User: The target is phosphopantetheine adenylyltransferase from Flavobacteriales.

Target sequence: MKKSACFPGSFDPFTKGHEDIIRKGLDLFDEIVIAVGINSTKNYLFPLENRLKHIQSCFENQPKIRVITYQKLTVDLCKDEGCNYILRGLRDVKDFNYEVPIALMNRSMTDIETVFLIPDTSLFAINATIIREIYKNGGKIDKYVTNFEQLVK

Starting minibinder: DEETREILLQIKRLVKRNPKFSAKQVIIVLFALLQVIQNGNITDEDKDLIREIVDRLGIDFSEDELRKELKKIGPGLSDETIDELLDIIKR

Predicted complex (target, then binder):
């Protein structure tokens, strides 16, 4: 049976932390659908087109990966895309406290299971919120973001 | 903050899909809300979202029953954290 996972997020921006989780996930899943959420009430730092192009550039020639957008519940996205799994990363207790209850909700209300992977410890400090603050203040973020030029051109 | 609001909106949308909730599902949703409350600065808008979610659940547990059930699934939960949720629900 083909094993497909959704990896949902805003990806504002897509970071080396996100990338590490997905690359580790390729050892477990036959397909990973990277799903970029659209929320019309949210102010994103990077335009949607840039975020999509950027993520796609990180996985050129990787047939196991698809990049899409979505405006629905993650579990409904999983049903529509044929994914029985949600892939997430865990770095610390704060992640655990948020992620595990949501995963329990999803499993309780659907048949979608959540798989957690732990990124390399060198990537634990990478956080999209902190990266956005660095960028807003004129700092360089290229060391946290693979193919940074694709995010901003 | 923005992660807090995004998580609350996701919870709200999932809860709105379901016509009815088992007792176990109610407790899981409340546990998720407690984690959001513990981890973020909860704005008045966030409290309104939490109240909308709880209203949709149709809680028929007593306060003592809720504490008991929440502590079963999260034995490290403090009474203070549970009180914070209950205060938001009451108003």
């Amino acid at each position: 049976m083909k094993k497909s996972a959704c990896f949902p997020g805003s990806f504002d921006p897509f970071t080396k932390g996100h990338e590490d989780i997905i690359r580790k996930g390729l050892d477990l899943f036959d397909e990973i659908v990277i799903a970029v959420g659209i929320n019309s009430t949210k102010n994103y730092l990077f335009p949607l087109e840039n975020r999509l192009k950027h993520i796609q550039s990180c996985f050129e020639n990787q047939p196991k990966i698809r990049v899409i957008t979505y405006q629905k519940l993650t579990v409904d996205l999983c049903k529509d895309e044929g994914c029985n799994y949600i892939l997430r990363g865990l770095r610390d207790v704060k992640d655990f406290n948020y992620e595990v209850p949501i995963a329990l909700m999803n499993r309780s209300m659907t048949d979608i299971e959540t798989v957690f992977l732990i990124p390399d410890t060198s990537l634990f400090a990478i956080n999209a919120t902190i990266i956005r603050e660095i960028y807003k203040n004129g700092g360089k973020i290229d060391k946290y973001v693979t193919n940074f030029e694709q995010l901003v051109k | 903050d923005e992660e807090t609001r995004e998580i609350l909106l996701q919870i709200k949308r999932l809860v709105k899909r379901n016509p009815k909730f088992s007792a176990k599902q109610v407790i899981i949703v409340l546990f998720a809300l407690l984690q959001v409350i513990q981890n973020g600065n909860i704005t008045d808008e966030d409290k309104d979202l939490i109240r909308e979610i709880v209203d949709r659940l149709g809680i028929d547990f007593s306060e003592d029953e809720l504490r008991k059930e929440l502590k079963k699934i999260g034995p490290g939960l403090s009474d203070e954290t549970i009180d914070e949720l209950l205060d938001i629900i009451k108003r």

Advisor: All structures and binding outcomes here are predicted from models of the binder with its target, and none is measured.

User: What does Glu6→Asn do in the binder's first helix?

Advisor: Glu6 only grazes the target's Lys42. The candidate ranks level with the starting design, which remains the incumbent. Asn6 finds no lasting partner, so the acidic side chain probably contributes little here.

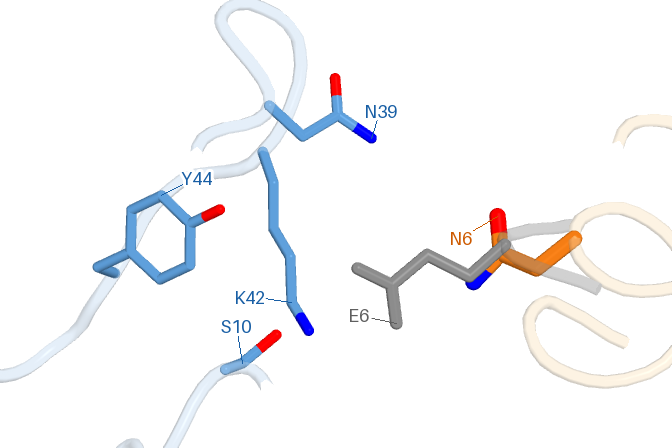
Glu6→Asn near the target's Lys42 and Tyr44, with the old side chain in gray, the new one in orange and target residues in blue. These views use one predicted model apiece and draw its polar contacts as dashes; the text counts only contacts that most of the models share.

User: How about Gln35→His, in the second helix?

Advisor: Gln35 rests against the target's Pro101. The prediction is essentially unchanged, and Gln35 stays. Histidine meets the same proline, apparently trading one polar side chain for another without improving the fit.

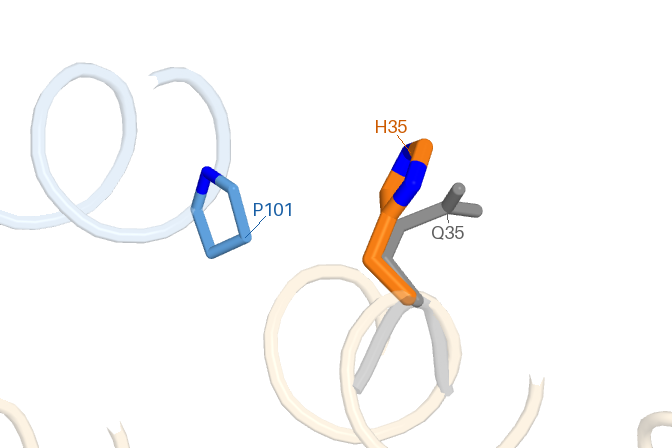
Gln35→His beside the target's Pro101, with the old binder overlaid on the new pose.

User: And Glu2→Arg?

Advisor: Glu2, at the start of the first helix, has no consistent contact with the target. Reversing its charge is expected neither to help nor to hurt, so the incumbent stands. Arg2 also stays clear of the target, which likely explains the indifference.

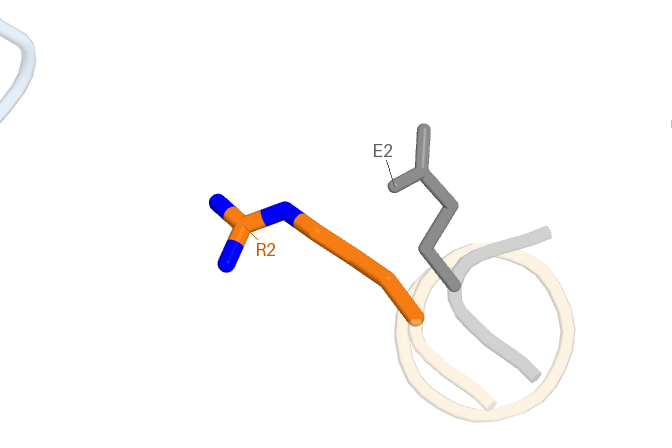
Glu2→Arg, with the old binder overlaid on the new pose and no target residue near enough to draw.

User: What happens with Arg13→Glu?

Advisor: Arg13, in the first helix, lies against Leu73 in a target loop. The two versions come out about even, and Arg13 is retained. Glu13 touches the same leucine, suggesting that this contact depends on the side chain's carbon stem more than its charge.

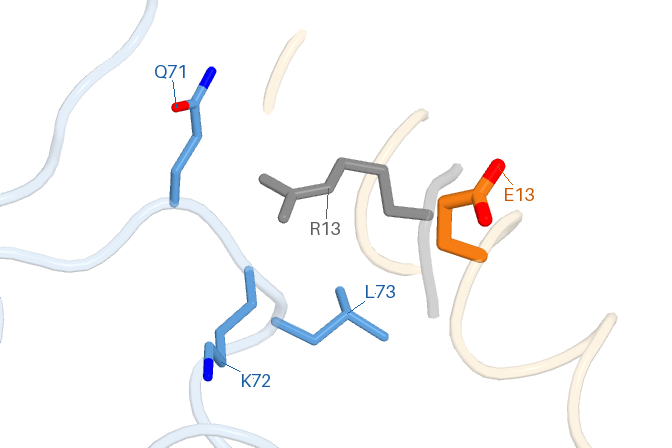
Arg13→Glu beside the target's Gln71, Lys72 and Leu73.

User: What about Arg17→Phe, a turn farther along?

Advisor: Arg17 contacts the target's Leu73 and forms a salt bridge with Asp76, though it also sits near the like charge of Lys79. This candidate comes out behind in the prediction and is dropped. The model cannot place it reliably, so its contacts are unknown. Phenylalanine cannot pair with an aspartate, and losing that bridge plausibly outweighs any relief from repulsion.

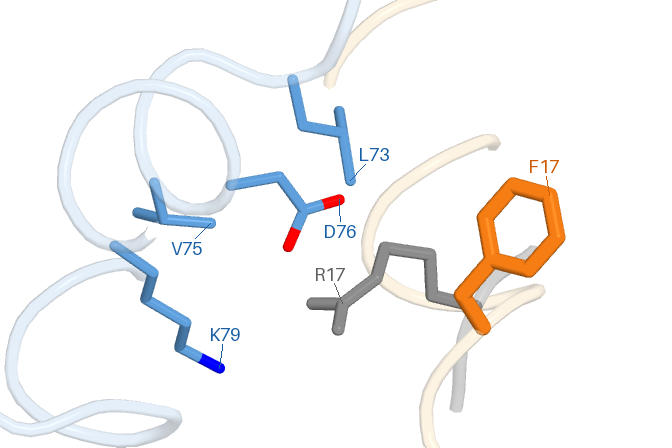
Arg17→Phe with the target's Leu73, Val75, Asp76 and Lys79.

User: How does Gln25→Glu fare?

Advisor: Gln25, in the second helix, hydrogen bonds to the backbone of the target's Ser108. The ranking hardly moves, and the incumbent is unchanged. Glu25 loses that bond and just brushes Ser108 and Met109, so the bond seems dispensable.

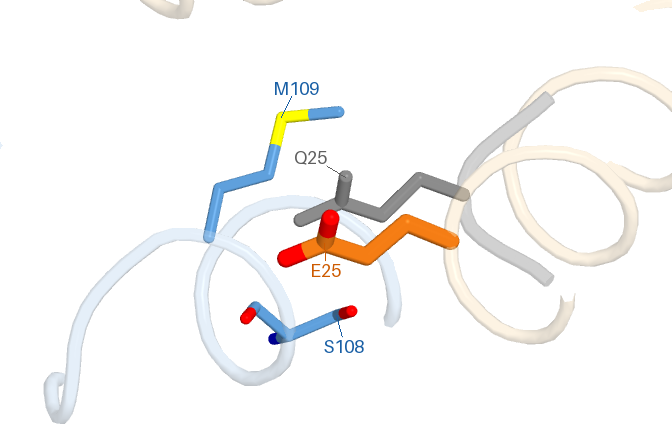
Gln25→Glu next to the target's Ser108 and Met109.

User: What does Ile11→Met do?

Advisor: Ile11, in the first helix, sits against the target's Ile102 and Met105. The candidate ranks higher and becomes the incumbent. Met11 keeps the Met105 contact but shows no new partner, so the contacts alone do not explain the gain. A flexible, unbranched side chain may settle more easily against this hydrophobic surface.

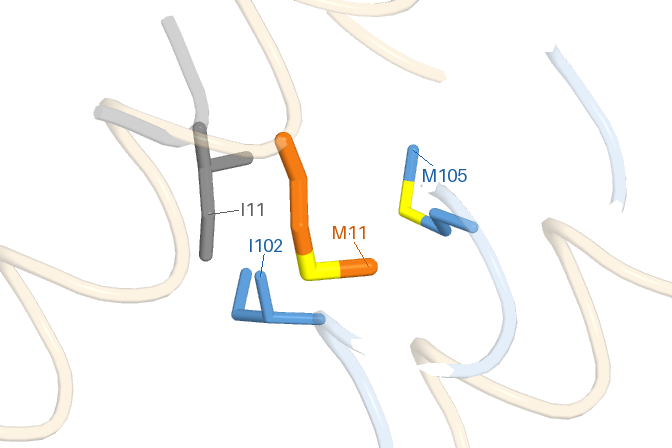
Ile11→Met with the target's Ile102 and Met105.

User: What about Met11→Tyr + Ala32→Pro?

Advisor: Met11 touches the target's Met105, while Ala32, in the second helix, nestles against Pro101 and Met105. The pair falls far behind in the prediction, and neither substitution is kept. No dependable binding arrangement emerges. Proline can disrupt a helix because it lacks a backbone amide hydrogen, and tyrosine may crowd the interface, but their effects cannot be separated here.

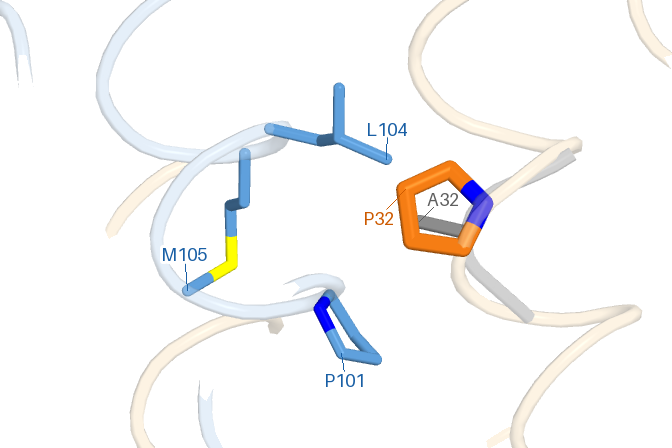
Ala32→Pro, one of the paired substitutions, with the target's Pro101, Leu104 and Met105.

User: And Ala32→Lys on its own?

Advisor: This replaces the methyl group lying against the target's Pro101 and Met105. It is expected to hurt badly, so Ala32 stays. The position of the binder on the target becomes uncertain. A long, charged side chain probably has neither room nor a charge partner in this close, nonpolar spot.

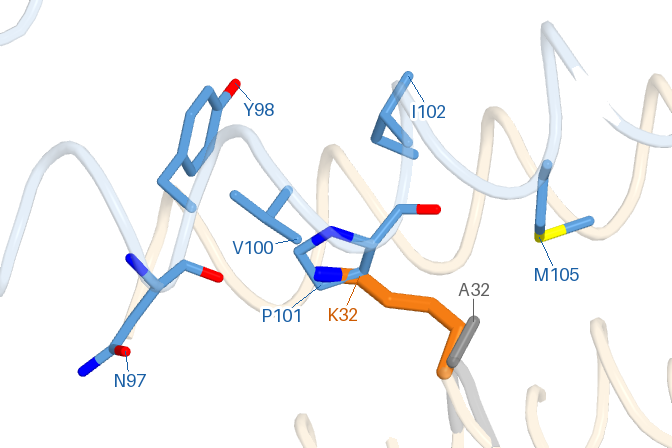
Ala32→Lys overlaid on the incumbent's pose, among target residues including Tyr98, Pro101, Ile102 and Met105.

User: How does Gln10→Glu + Leu14→Ala compare?

Advisor: Both are in the first helix, where Gln10 lightly touches the target's Leu73 and Ile102, and Leu14 leans on Met105. The candidate ranks below the incumbent and is set aside. Glu10 hydrogen bonds to the target's Thr74, including its backbone, and Ala14 contacts Leu73 and Met105, while the binder's Ala32 loses touch with Met105. Shrinking the leucine may cost more hydrophobic burial than the new bonds repay, though neither substitution is tested alone.

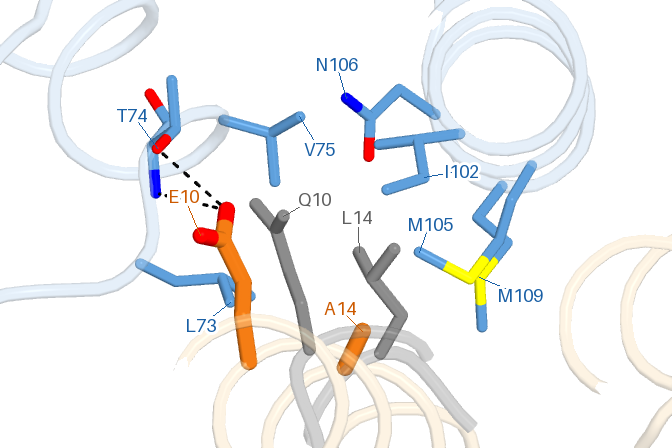
Gln10→Glu + Leu14→Ala amid target residues including Leu73, Thr74, Ile102 and Met105.

User: What about Val29→Ala?

Advisor: Val29, in the second helix, also meets the target's Met105. Alanine comes out ahead in the prediction and is carried forward. Ala29 still reaches Met105, and the binder's Met11 gains a contact with Pro101. Meanwhile, the binder's Ile7 loses its contact with Ile102, and its Asn39 loses a hydrogen bond to Asn97. The smaller residue may let the helices seat better, and alanine also favors a helix more than valine does.

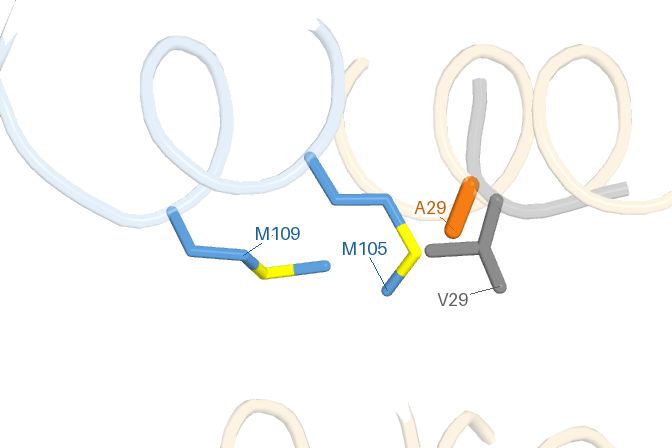
Val29→Ala beside the target's Met105 and Met109.

User: What comes of Glu3→Arg + Asn18→Tyr?

Advisor: Glu3, early in the first helix, lies against the target's Tyr98, and Asn18, in the loop after that helix, skims Met109. Together the substitutions are expected to help, making this the new incumbent. Arg3 keeps the Tyr98 contact and adds a salt bridge to Asp95. Tyr18 hydrogen bonds to Lys79 and rests against Met109 and Thr110. The binder's Arg17 loses contact with Val75 but also leaves the vicinity of Lys79's positive charge. The new charge pair and the wider aromatic contact could each contribute, so the credit remains shared.

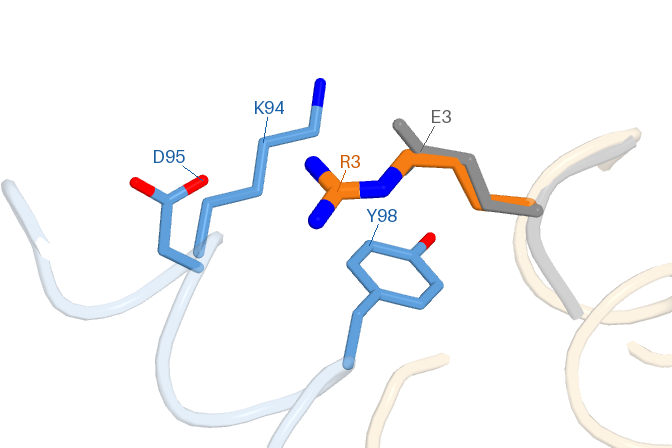
Glu3→Arg, one of the paired substitutions, with the target's Lys94, Asp95 and Tyr98.

User: And Asn39→Ala?

Advisor: The binder's Asn39, in the second helix, sits against the target's Asn97 and hydrogen bonds to its backbone. The substitution ranks lower, so Asn39 is kept. Ala39 makes only a glancing contact with Asn97, and the binder's Arg13 slips off Leu73. Removing the amide likely loosens an anchor at this edge of the interface.

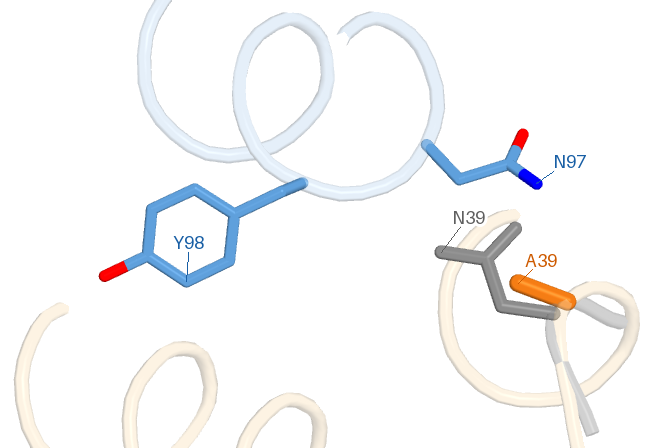
Asn39→Ala near the target's Asn97 and Tyr98.

User: How does Ala32→Gly do?

Advisor: Ala32 still fits against the target's Pro101 and Met105. Glycine comes out behind in the prediction and is not adopted. Gly32 scarcely reaches Pro101. The binder's Asn39 gains a hydrogen bond to Asn97, but Met11 loses a contact with Ile102 and Tyr18 its bond to Lys79. Glycine probably leaves a gap and makes the helix floppier. Taken with the lysine result, this suggests a site suited to a methyl group.

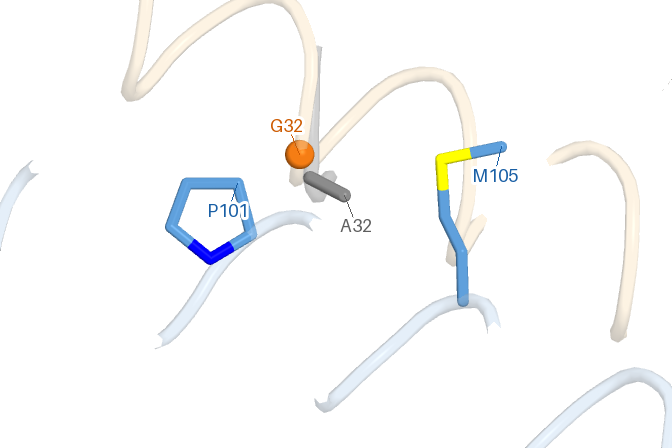
Ala32→Gly with the target's Pro101 and Met105.

User: What does Gln35→Leu do?

Advisor: In the incumbent, Gln35 only brushes the target's Val100, Pro101 and Leu104. The leucine candidate ranks higher and takes over. Leu35 settles against Pro101, and the binder's Tyr18 gains a hydrogen bond to Asp76. Some contacts fade: the binder's Leu14 with Asn106, Tyr18 with Met109, and Ile28 with Leu104. Since histidine made no difference in an earlier background, the likely advantage is a fully nonpolar side chain on a nonpolar patch.

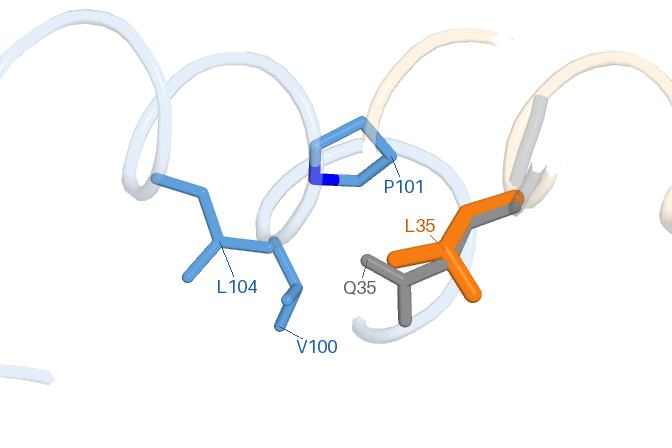
Gln35→Leu beside the target's Val100, Pro101 and Leu104.

User: Which design is best overall?

Advisor: The one combining Glu3→Arg + Ile11→Met + Asn18→Tyr + Val29→Ala + Gln35→Leu. It comes out far ahead of the starting design in the prediction, with a confidently modeled interface.

Its sequence is: DERTREILLQMKRLVKRYPKFSAKQVIIALFALLLVIQNGNITDEDKDLIREIVDRLGIDFSEDELRKELKKIGPGLSDETIDELLDIIKR

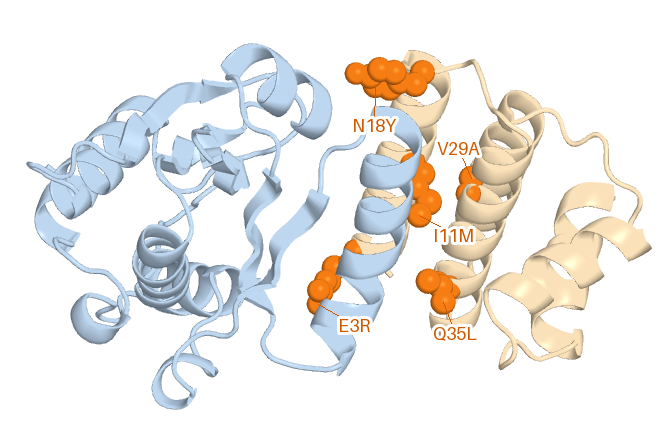
The final complex, with the target in pale blue, the binder in pale orange and side chains that differ from the start as orange spheres.

User: What does this target want from a binder?

Advisor: The predictions favor a snug hydrophobic center over the target's Pro101, Ile102, Met105 and Met109. On the binder, that means flexible methionine at 11, small alanines at 29 and 32, and leucine at 35. Leucine at 14 is probably worth keeping, although it was changed only as part of a pair.

Around that center, they favor matched polar partners: the binder's Arg17 with the target's Asp76, and its Asn39 with the backbone of Asn97. Arg3, reaching the target's Asp95, and Tyr18, reaching Asp76 and Lys79, are favored as a pair. Binder positions 2, 6, 13 and 25 tolerate the substitutions tried.

The predictions argue against replacing Arg17 with phenylalanine, trimming Asn39 to alanine, or putting lysine or glycine at 32. Proline at 32 together with tyrosine at 11 is also strongly disfavored.